Biochemist: The target is an ABM domain-containing protein from Alphaproteobacteria.

Target sequence: MSRKPVVRMAELEIDPDTLETYRALLTEEIEASLALEDGVLSLSAVSIRDNPNRIRILEVYADQEAYEAHLRTPHFLKYKNQTAHMVTSLTLIEVDPIAMRAKP

Starting nanobody, numbered sequentially: QLQLVESGGGLVQAGGSLRLSCTASGRADSMGWFRQGPGKEREFVALINWDDGSTYYADSVKGRFTISRDNAKNTLYLQMNSLKSEDTAVYYCAAWAYDIAALRFYRYWGKGTRVTVSS

Co-folded model of the target and the binder:
């Protein structure tokens, strides 16, 4: 079985009443994921200018096993459980990388 | 378009109990309750994931309220015990369901049912 990165784009809309709390929980989850999981290669979250409740997250995992392990971590589960009621819309899109580069 | 119909609201004395119901017109991935008290913002109360039955509660209701489901009837319940005057609110049923045509999960709302807790 060849190793192939798993790349996903999450598109979320967040209830404006809980946006500040949501952003804090998302930041905590992202920091924990990168600090604790070698298989989480990149998590980049942004909000749409002038529509801050519209969130986009580009997620890059080393392979399918890394992605599945991420879903079982305590930090991901905390984020998922505590933010579930804040999410008004969600789309998860599997994507193929064209080029993903970052400076050291 | 998922439809949600709440029932079971009413007037109850402090310390009493009341059970709310919400029937969905179709399948949801999770369902829950929110409430809005007089002059207050809407707040989360409880959520249940439909497939595995796992639950999550706001701190203010833990130990007093129990969320549950009847999968066969697409019906959500909220058992409210040890009611306090601060529980007075309109209670809204919510559901999160996947819309195949839009390829998105959406949160849907009921119209609400009023609960008044008298001293």
């Amino acid at each position: 079985m060849s190793r192939k990165p798993v790349v996903r784009m999450a598109e979320l809309e967040i209830d404006p009443d809980t946006l500040e709390t949501y952003r804090a929980l998302l930041t905590e989850e992202i920091e924990a994921s990168l600090a604790l999981e070698d298989g989480v290669l990149s998590l980049s979250a942004v909000s749409i200018r002038d529509n801050p409740n519209r969130i986009r997250i580009l997620e890059v995992y080393a392979d399918q096993e890394a992605y599945e392990a991420h879903l079982r971590t305590p930090h991901f589960l905390k984020y998922k459980n505590q933010t579930a009621h804040m999410v008004t819309s969600l789309t998860l899109i599997e994507v193929d990388p064209i080029a993903m580069r970052a400076k050291p | 378009q998922l439809q949600l119909v709440e029932s079971g609201g009413g007037l109850v004395q402090a310390g009493g109990s009341l059970r709310l119901s919400c029937t969905a017109s179709g399948r949801a991935d999770s369902m829950g309750w929110f409430r809005q008290g007089p002059g207050k913002e809407r707040e989360f109360v409880a959520l249940i994931n439909w497939d595995d039955g796992s639950t999550y509660y706001a701190d203010s209701v833990k130990g007093r309220f129990t969320i549950s489901r009847d999968n066969a009837k697409n019906t959500l319940y909220l058992q409210m015990n040890s009611l306090k005057s601060e529980d007075t609110a309109v209670y809204y049923c919510a559901a999160w369901a996947y819309d195949i045509a839009a390829l998105r999960f959406y949160r849907y709302w009921g119209k609400g049912t009023r609960v008044t807790v008298s001293s």

Structural biologist: All structures and binding effects here are computed, not measured.

Biochemist: What does Trp96Ile do to the binder?

Structural biologist: It is predicted to be harmful. Trp96 rests against target His85 and hydrogen-bonds to the backbone of target Val87. Isoleucine has neither the broad ring nor its hydrogen-bond donor, which may explain the loss, though the variant cannot be placed reliably.

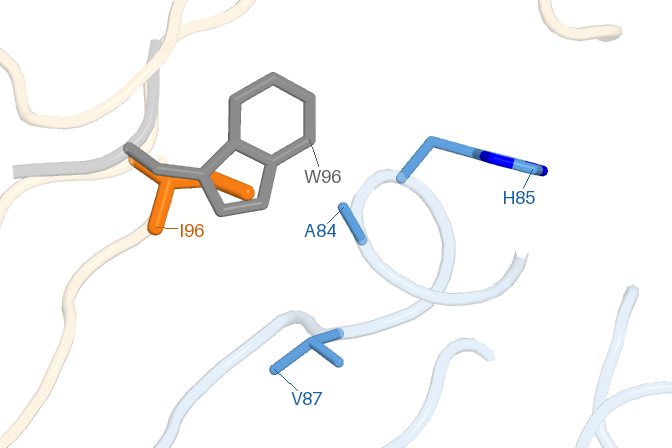
Trp96Ile overlaid on the earlier pose, with the old side chain gray, the new one orange, and target Ala84, His85 and Val87 blue. Dashes in these pictures mark polar contacts in a single prediction; the text follows the consensus of the predictions, so the two can differ.

Biochemist: And Leu103Trp?

Structural biologist: That variant is inferior by the score. Leu103 hydrogen-bonds to target Thr91 through its backbone. A bulky ring might disturb the loop, but the new binding geometry is uncertain.

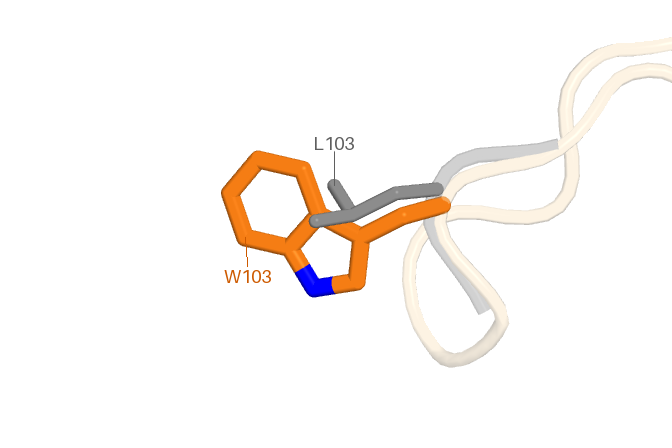
Leu103Trp, with no target residue close enough to draw.

Biochemist: How does Phe105His fare?

Structural biologist: The modelled interaction gets weaker. The backbone of Phe105 hydrogen-bonds to target Ser89 and Leu90. Histidine yields no dependable placement; perhaps a more polar ring supports this pairing less well.

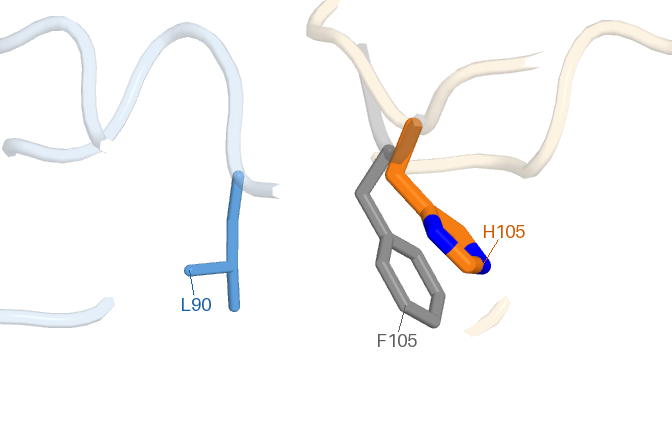
Phe105His overlaid on the earlier pose, beside target Leu90.

Biochemist: What about Leu47Ile?

Structural biologist: It is expected to enhance affinity, and this variant becomes the incumbent, the best design so far. Both side chains lie against target Ala84 and His85, so isoleucine's branching may simply fit better. Elsewhere, binder Leu103 loses its bond to target Thr91, and binder Arg104 loses its packing there and its salt bridge to target Glu11, so the contacts alone don't explain the gain.

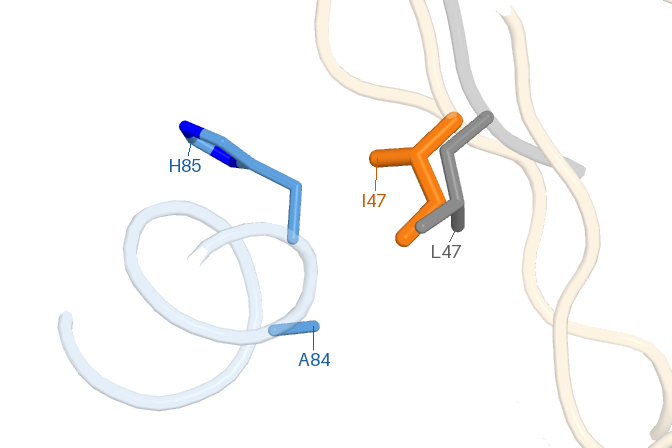
Leu47Ile beside target Ala84 and His85.

Biochemist: What happens when Tyr106Leu is added?

Structural biologist: The calculation favors it, so Leu106 joins Ile47 in the incumbent. Tyrosine and leucine both sit against target Ser89. The aromatic ring seems unnecessary, although it is unclear why leucine does better.

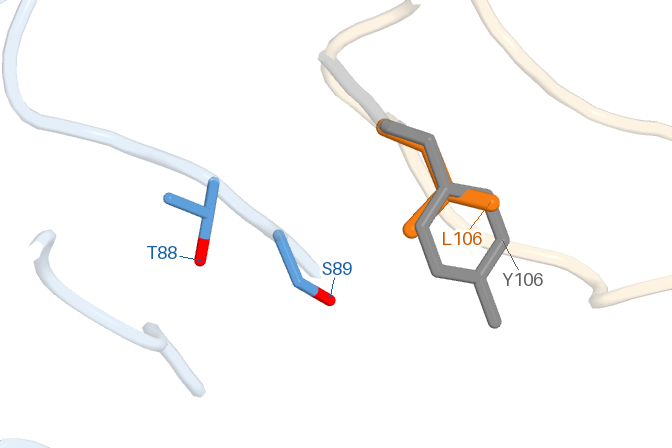
Tyr106Leu near target Thr88 and Ser89.

Biochemist: And Trp96Met on that background?

Structural biologist: The modelled interaction gets much weaker. In the incumbent, Trp96 lies against target His85 and hydrogen-bonds to the target backbone at Ala84 and Val87. Methionine instead leans on target Val87 and Thr88, apparently a poor exchange for those bonds and the ring contact.

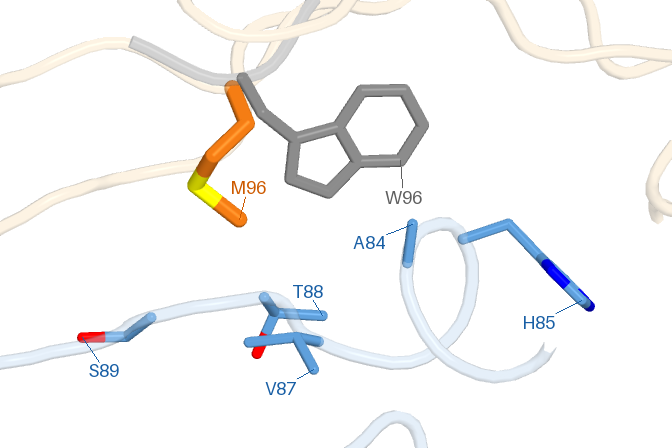
Trp96Met among target Ala84, His85, Val87, Thr88 and Ser89.

Biochemist: What is the effect of Ile47Lys?

Structural biologist: It is predicted to be very harmful. Ile47 offers target Ala84 and His85 a nonpolar surface. Burying a charge there is probably costly, though the variant has no trustworthy structure to inspect.

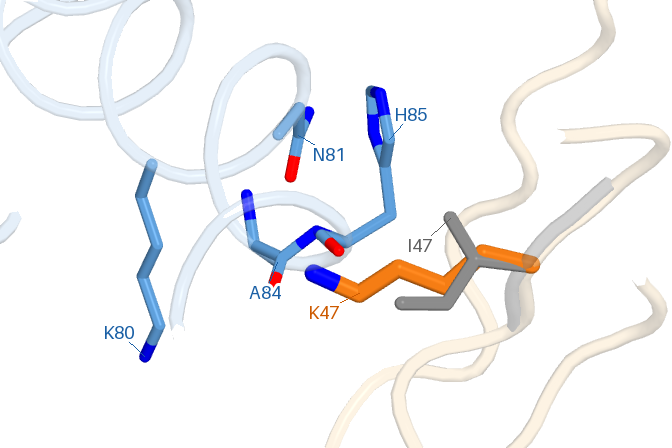
Ile47Lys overlaid on the earlier pose, near target Lys80, Asn81, Ala84 and His85.

Biochemist: How about Asn49Thr?

Structural biologist: It is predicted to be harmless but no improvement, so the incumbent stays. Asparagine only grazes target Lys80, and threonine target Asn81, suggesting a peripheral position.

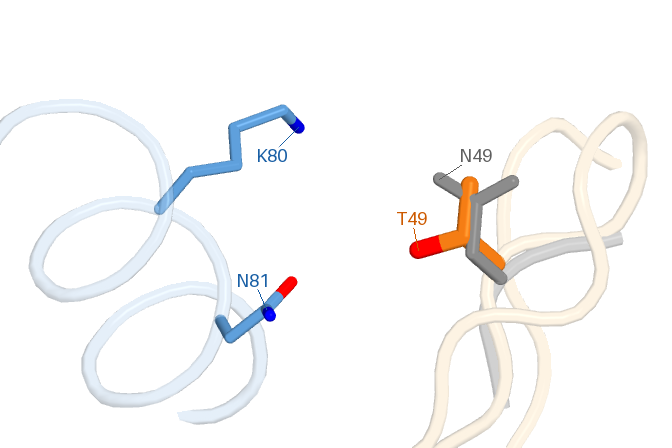
Asn49Thr near target Lys80 and Asn81.

Biochemist: Where does Phe105Asp rank?

Structural biologist: It is far inferior by the score. The incumbent's Phe105 nestles against target Leu90, and their backbones hydrogen-bond. Aspartate leaves the complex unresolved; a small charged group is presumably a poor partner for leucine.

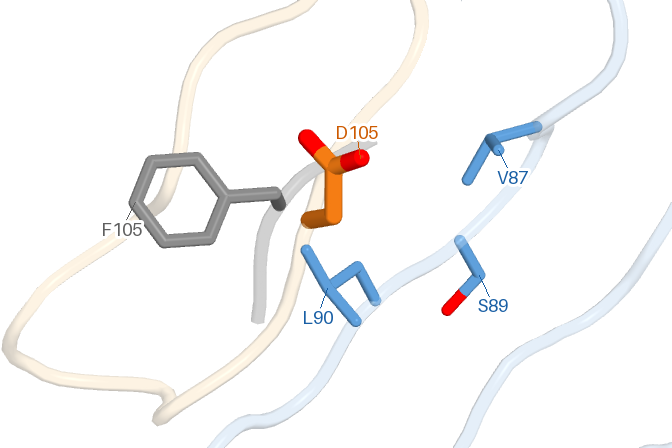
Phe105Asp overlaid on the earlier pose, near target Val87, Ser89 and Leu90.

Biochemist: And Trp96Ser?

Structural biologist: It is expected to reduce affinity sharply. No reliable arrangement emerges, but serine seems too short to cover target His85 or reach the backbone at Ala84 and Val87 as tryptophan does.

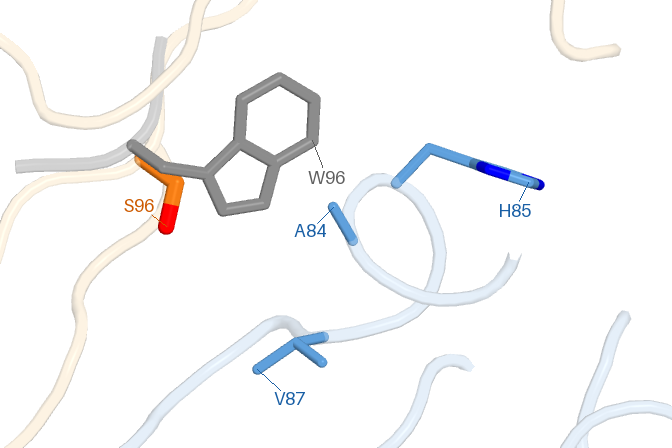
Trp96Ser overlaid on the earlier pose, beside target Ala84, His85 and Val87.

Biochemist: What does Ile100Glu do?

Structural biologist: It is predicted to be helpful, and Glu100 is carried forward with Ile47 and Leu106. Neither isoleucine nor glutamate touches the target consistently, so contacts don't explain this. A charged side chain might suit a position facing water, but that is conjecture.

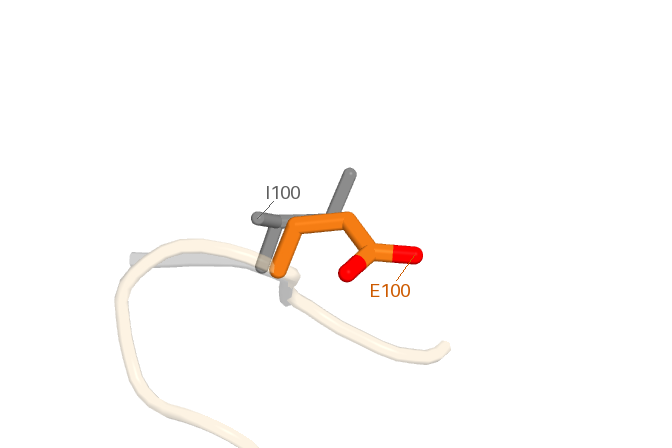
Ile100Glu, with no target residue near enough to show.

Biochemist: How does Arg107Trp compare with that incumbent?

Structural biologist: It is disfavored by the calculation. Arg107 forms a salt bridge with target Asp15, hydrogen-bonds to the backbone of target His85, and meets target Thr88 through both packing and backbone pairing. Tryptophan trades these for a hydrogen bond to the backbone of target Val87.

The interface shifts too. Binder Asp29 gains a salt bridge to target Lys80, binder Phe34 meets target His85, and binder Ser54 bonds to target Asn81. Meanwhile, binder Thr55 loses its backbone bond to that asparagine, and binder Ile47 leaves target Ala84 and His85. The new contacts apparently fail to compensate.

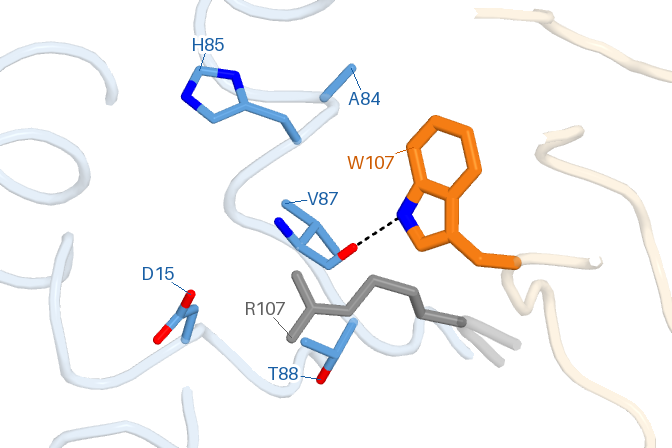
Arg107Trp among target Asp15, Ala84, His85, Val87 and Thr88.

Biochemist: What about Arg104Thr?

Structural biologist: The modelled interaction becomes far weaker. In the incumbent, Arg104 only brushes target Glu13, Ser89, Leu90 and Thr91, whereas threonine hydrogen-bonds to Thr91. Those contacts don't account for the drop; losing positive charge near Glu13 might.

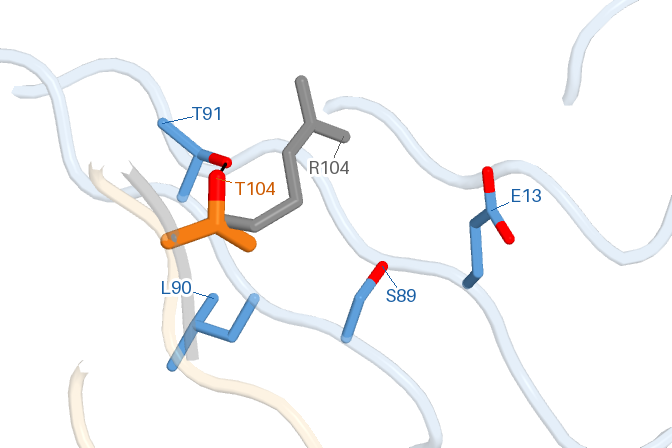
Arg104Thr beside target Glu13, Ser89, Leu90 and Thr91.

Biochemist: And Tyr56Asp?

Structural biologist: This substitution is expected to reduce affinity. Tyr56 spreads across target Asn81, Gln82 and His85, while aspartate scarcely reaches the first two, probably being too small to cover this helical surface. Binder Thr55 also loses its backbone bond to target Asn81.

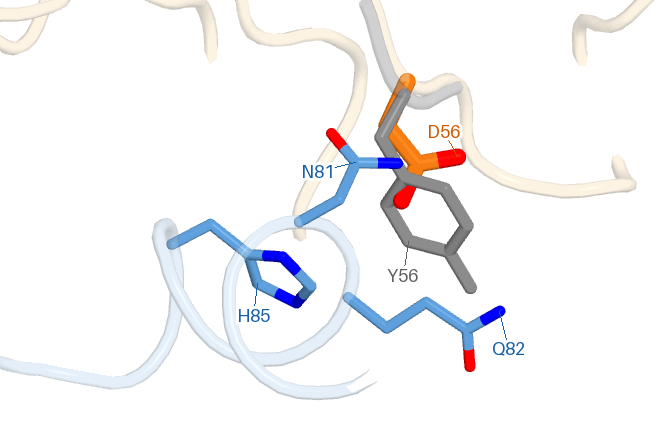
Tyr56Asp near target Asn81, Gln82 and His85.

Biochemist: How does Arg104Asn fare?

Structural biologist: The calculation strongly disfavors it. Arginine's light contacts around target Ser89 to Thr91 give way to an uncertain binding geometry. Like threonine, asparagine is short and neutral, suggesting that length, charge or both matter.

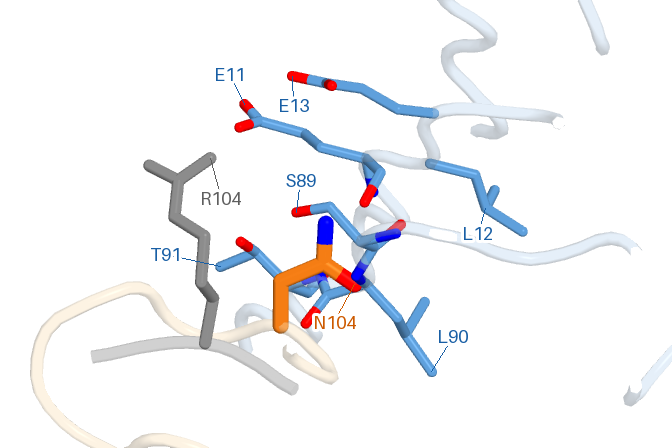
Arg104Asn overlaid on the earlier pose, near target Glu11 to Glu13 and Ser89 to Thr91.

Biochemist: And Arg104Lys?

Structural biologist: It is about level by the score, and the incumbent keeps arginine. Lysine still skims target Ser89, Leu90 and Thr91, though not Glu13. That fits a preference for a long, positive side chain more than for any particular contact.

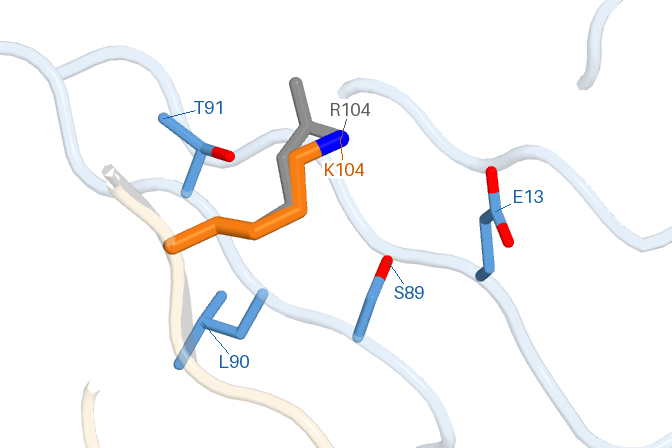
Arg104Lys beside target Glu13, Ser89, Leu90 and Thr91.

Biochemist: What happens with Ile47Thr?

Structural biologist: It is predicted to be harmful. Threonine keeps isoleucine's contact with target His85 but loses Ala84. It branches similarly, so its smaller size or polar hydroxyl is the likely drawback.

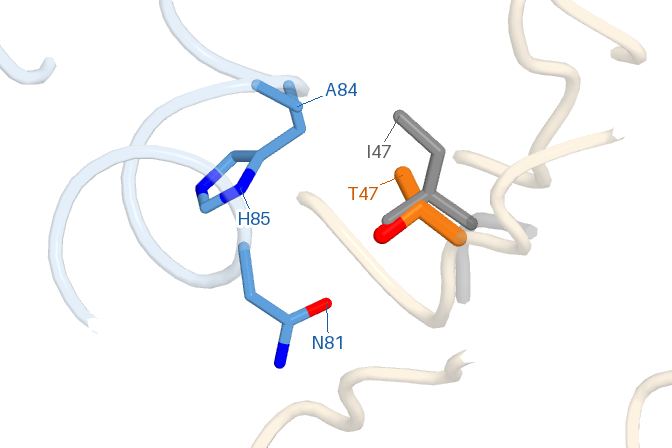
Ile47Thr near target Asn81, Ala84 and His85.

Biochemist: What about Leu103His?

Structural biologist: The modelled interaction is essentially unchanged, and leucine stays. Either residue makes only glancing contact with target Thr91. The position seems to accept some polarity, though tryptophan was disfavored in the starting design.

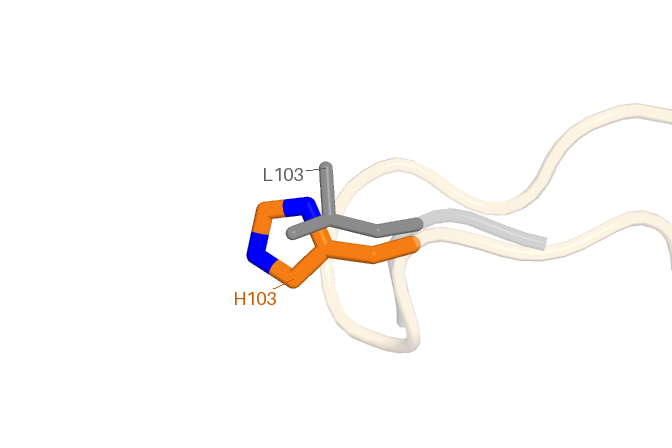
Leu103His, with no target residue within drawing range.

Biochemist: How does Tyr56Trp do?

Structural biologist: It is inferior by the score. Tryptophan stays against target Gln82 but gives up Asn81 and His85, and binder Thr55 again loses its bond to target Asn81. Tyrosine's particular shape seems to matter beyond its being aromatic.

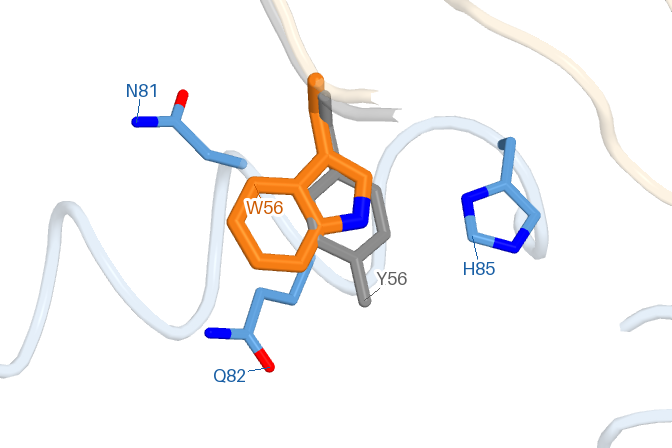
Tyr56Trp beside target Asn81, Gln82 and His85.

Biochemist: Which design is best overall?

Structural biologist: The one carrying Leu47Ile, Ile100Glu and Tyr106Leu. It is far superior to the start by the score, and its interface is predicted with confidence.

Its sequence: QLQLVESGGGLVQAGGSLRLSCTASGRADSMGWFRQGPGKEREFVAIINWDDGSTYYADSVKGRFTISRDNAKNTLYLQMNSLKSEDTAVYYCAAWAYDEAALRFLRYWGKGTRVTVSS

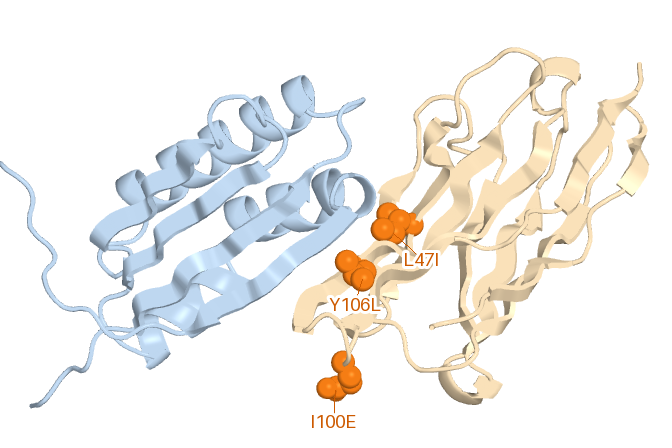
The final complex, with the target pale blue, the binder pale orange, and the side chains from Leu47Ile, Ile100Glu and Tyr106Leu as orange spheres.

Biochemist: So what does this target want from a binder?

Structural biologist: The predictions favor surrounding target His85 and its helical neighbors with well-fitted aromatic and nonpolar side chains. On the binder, that means Phe44, which was never varied, isoleucine at 47, tyrosine at 56, and tryptophan at 96, whose ring also hydrogen-bonds to the target backbone.

Along the target strand from Thr88 to Thr91, they favor backbone pairing by binder Phe105 and Arg107, with the phenyl ring against target Leu90 and the arginine's charge at target Asp15. Binder position 104 does best with arginine or lysine, and 106 with leucine over tyrosine. Glutamate is preferred to isoleucine at 100 for reasons the contacts don't show, while 49 and 103 allow some change.

The calculations argue against smaller replacements for Trp96, polar or charged residues at 47 and 105, short neutral ones at 104, aspartate at 56, and tryptophan at 56, 103 or 107.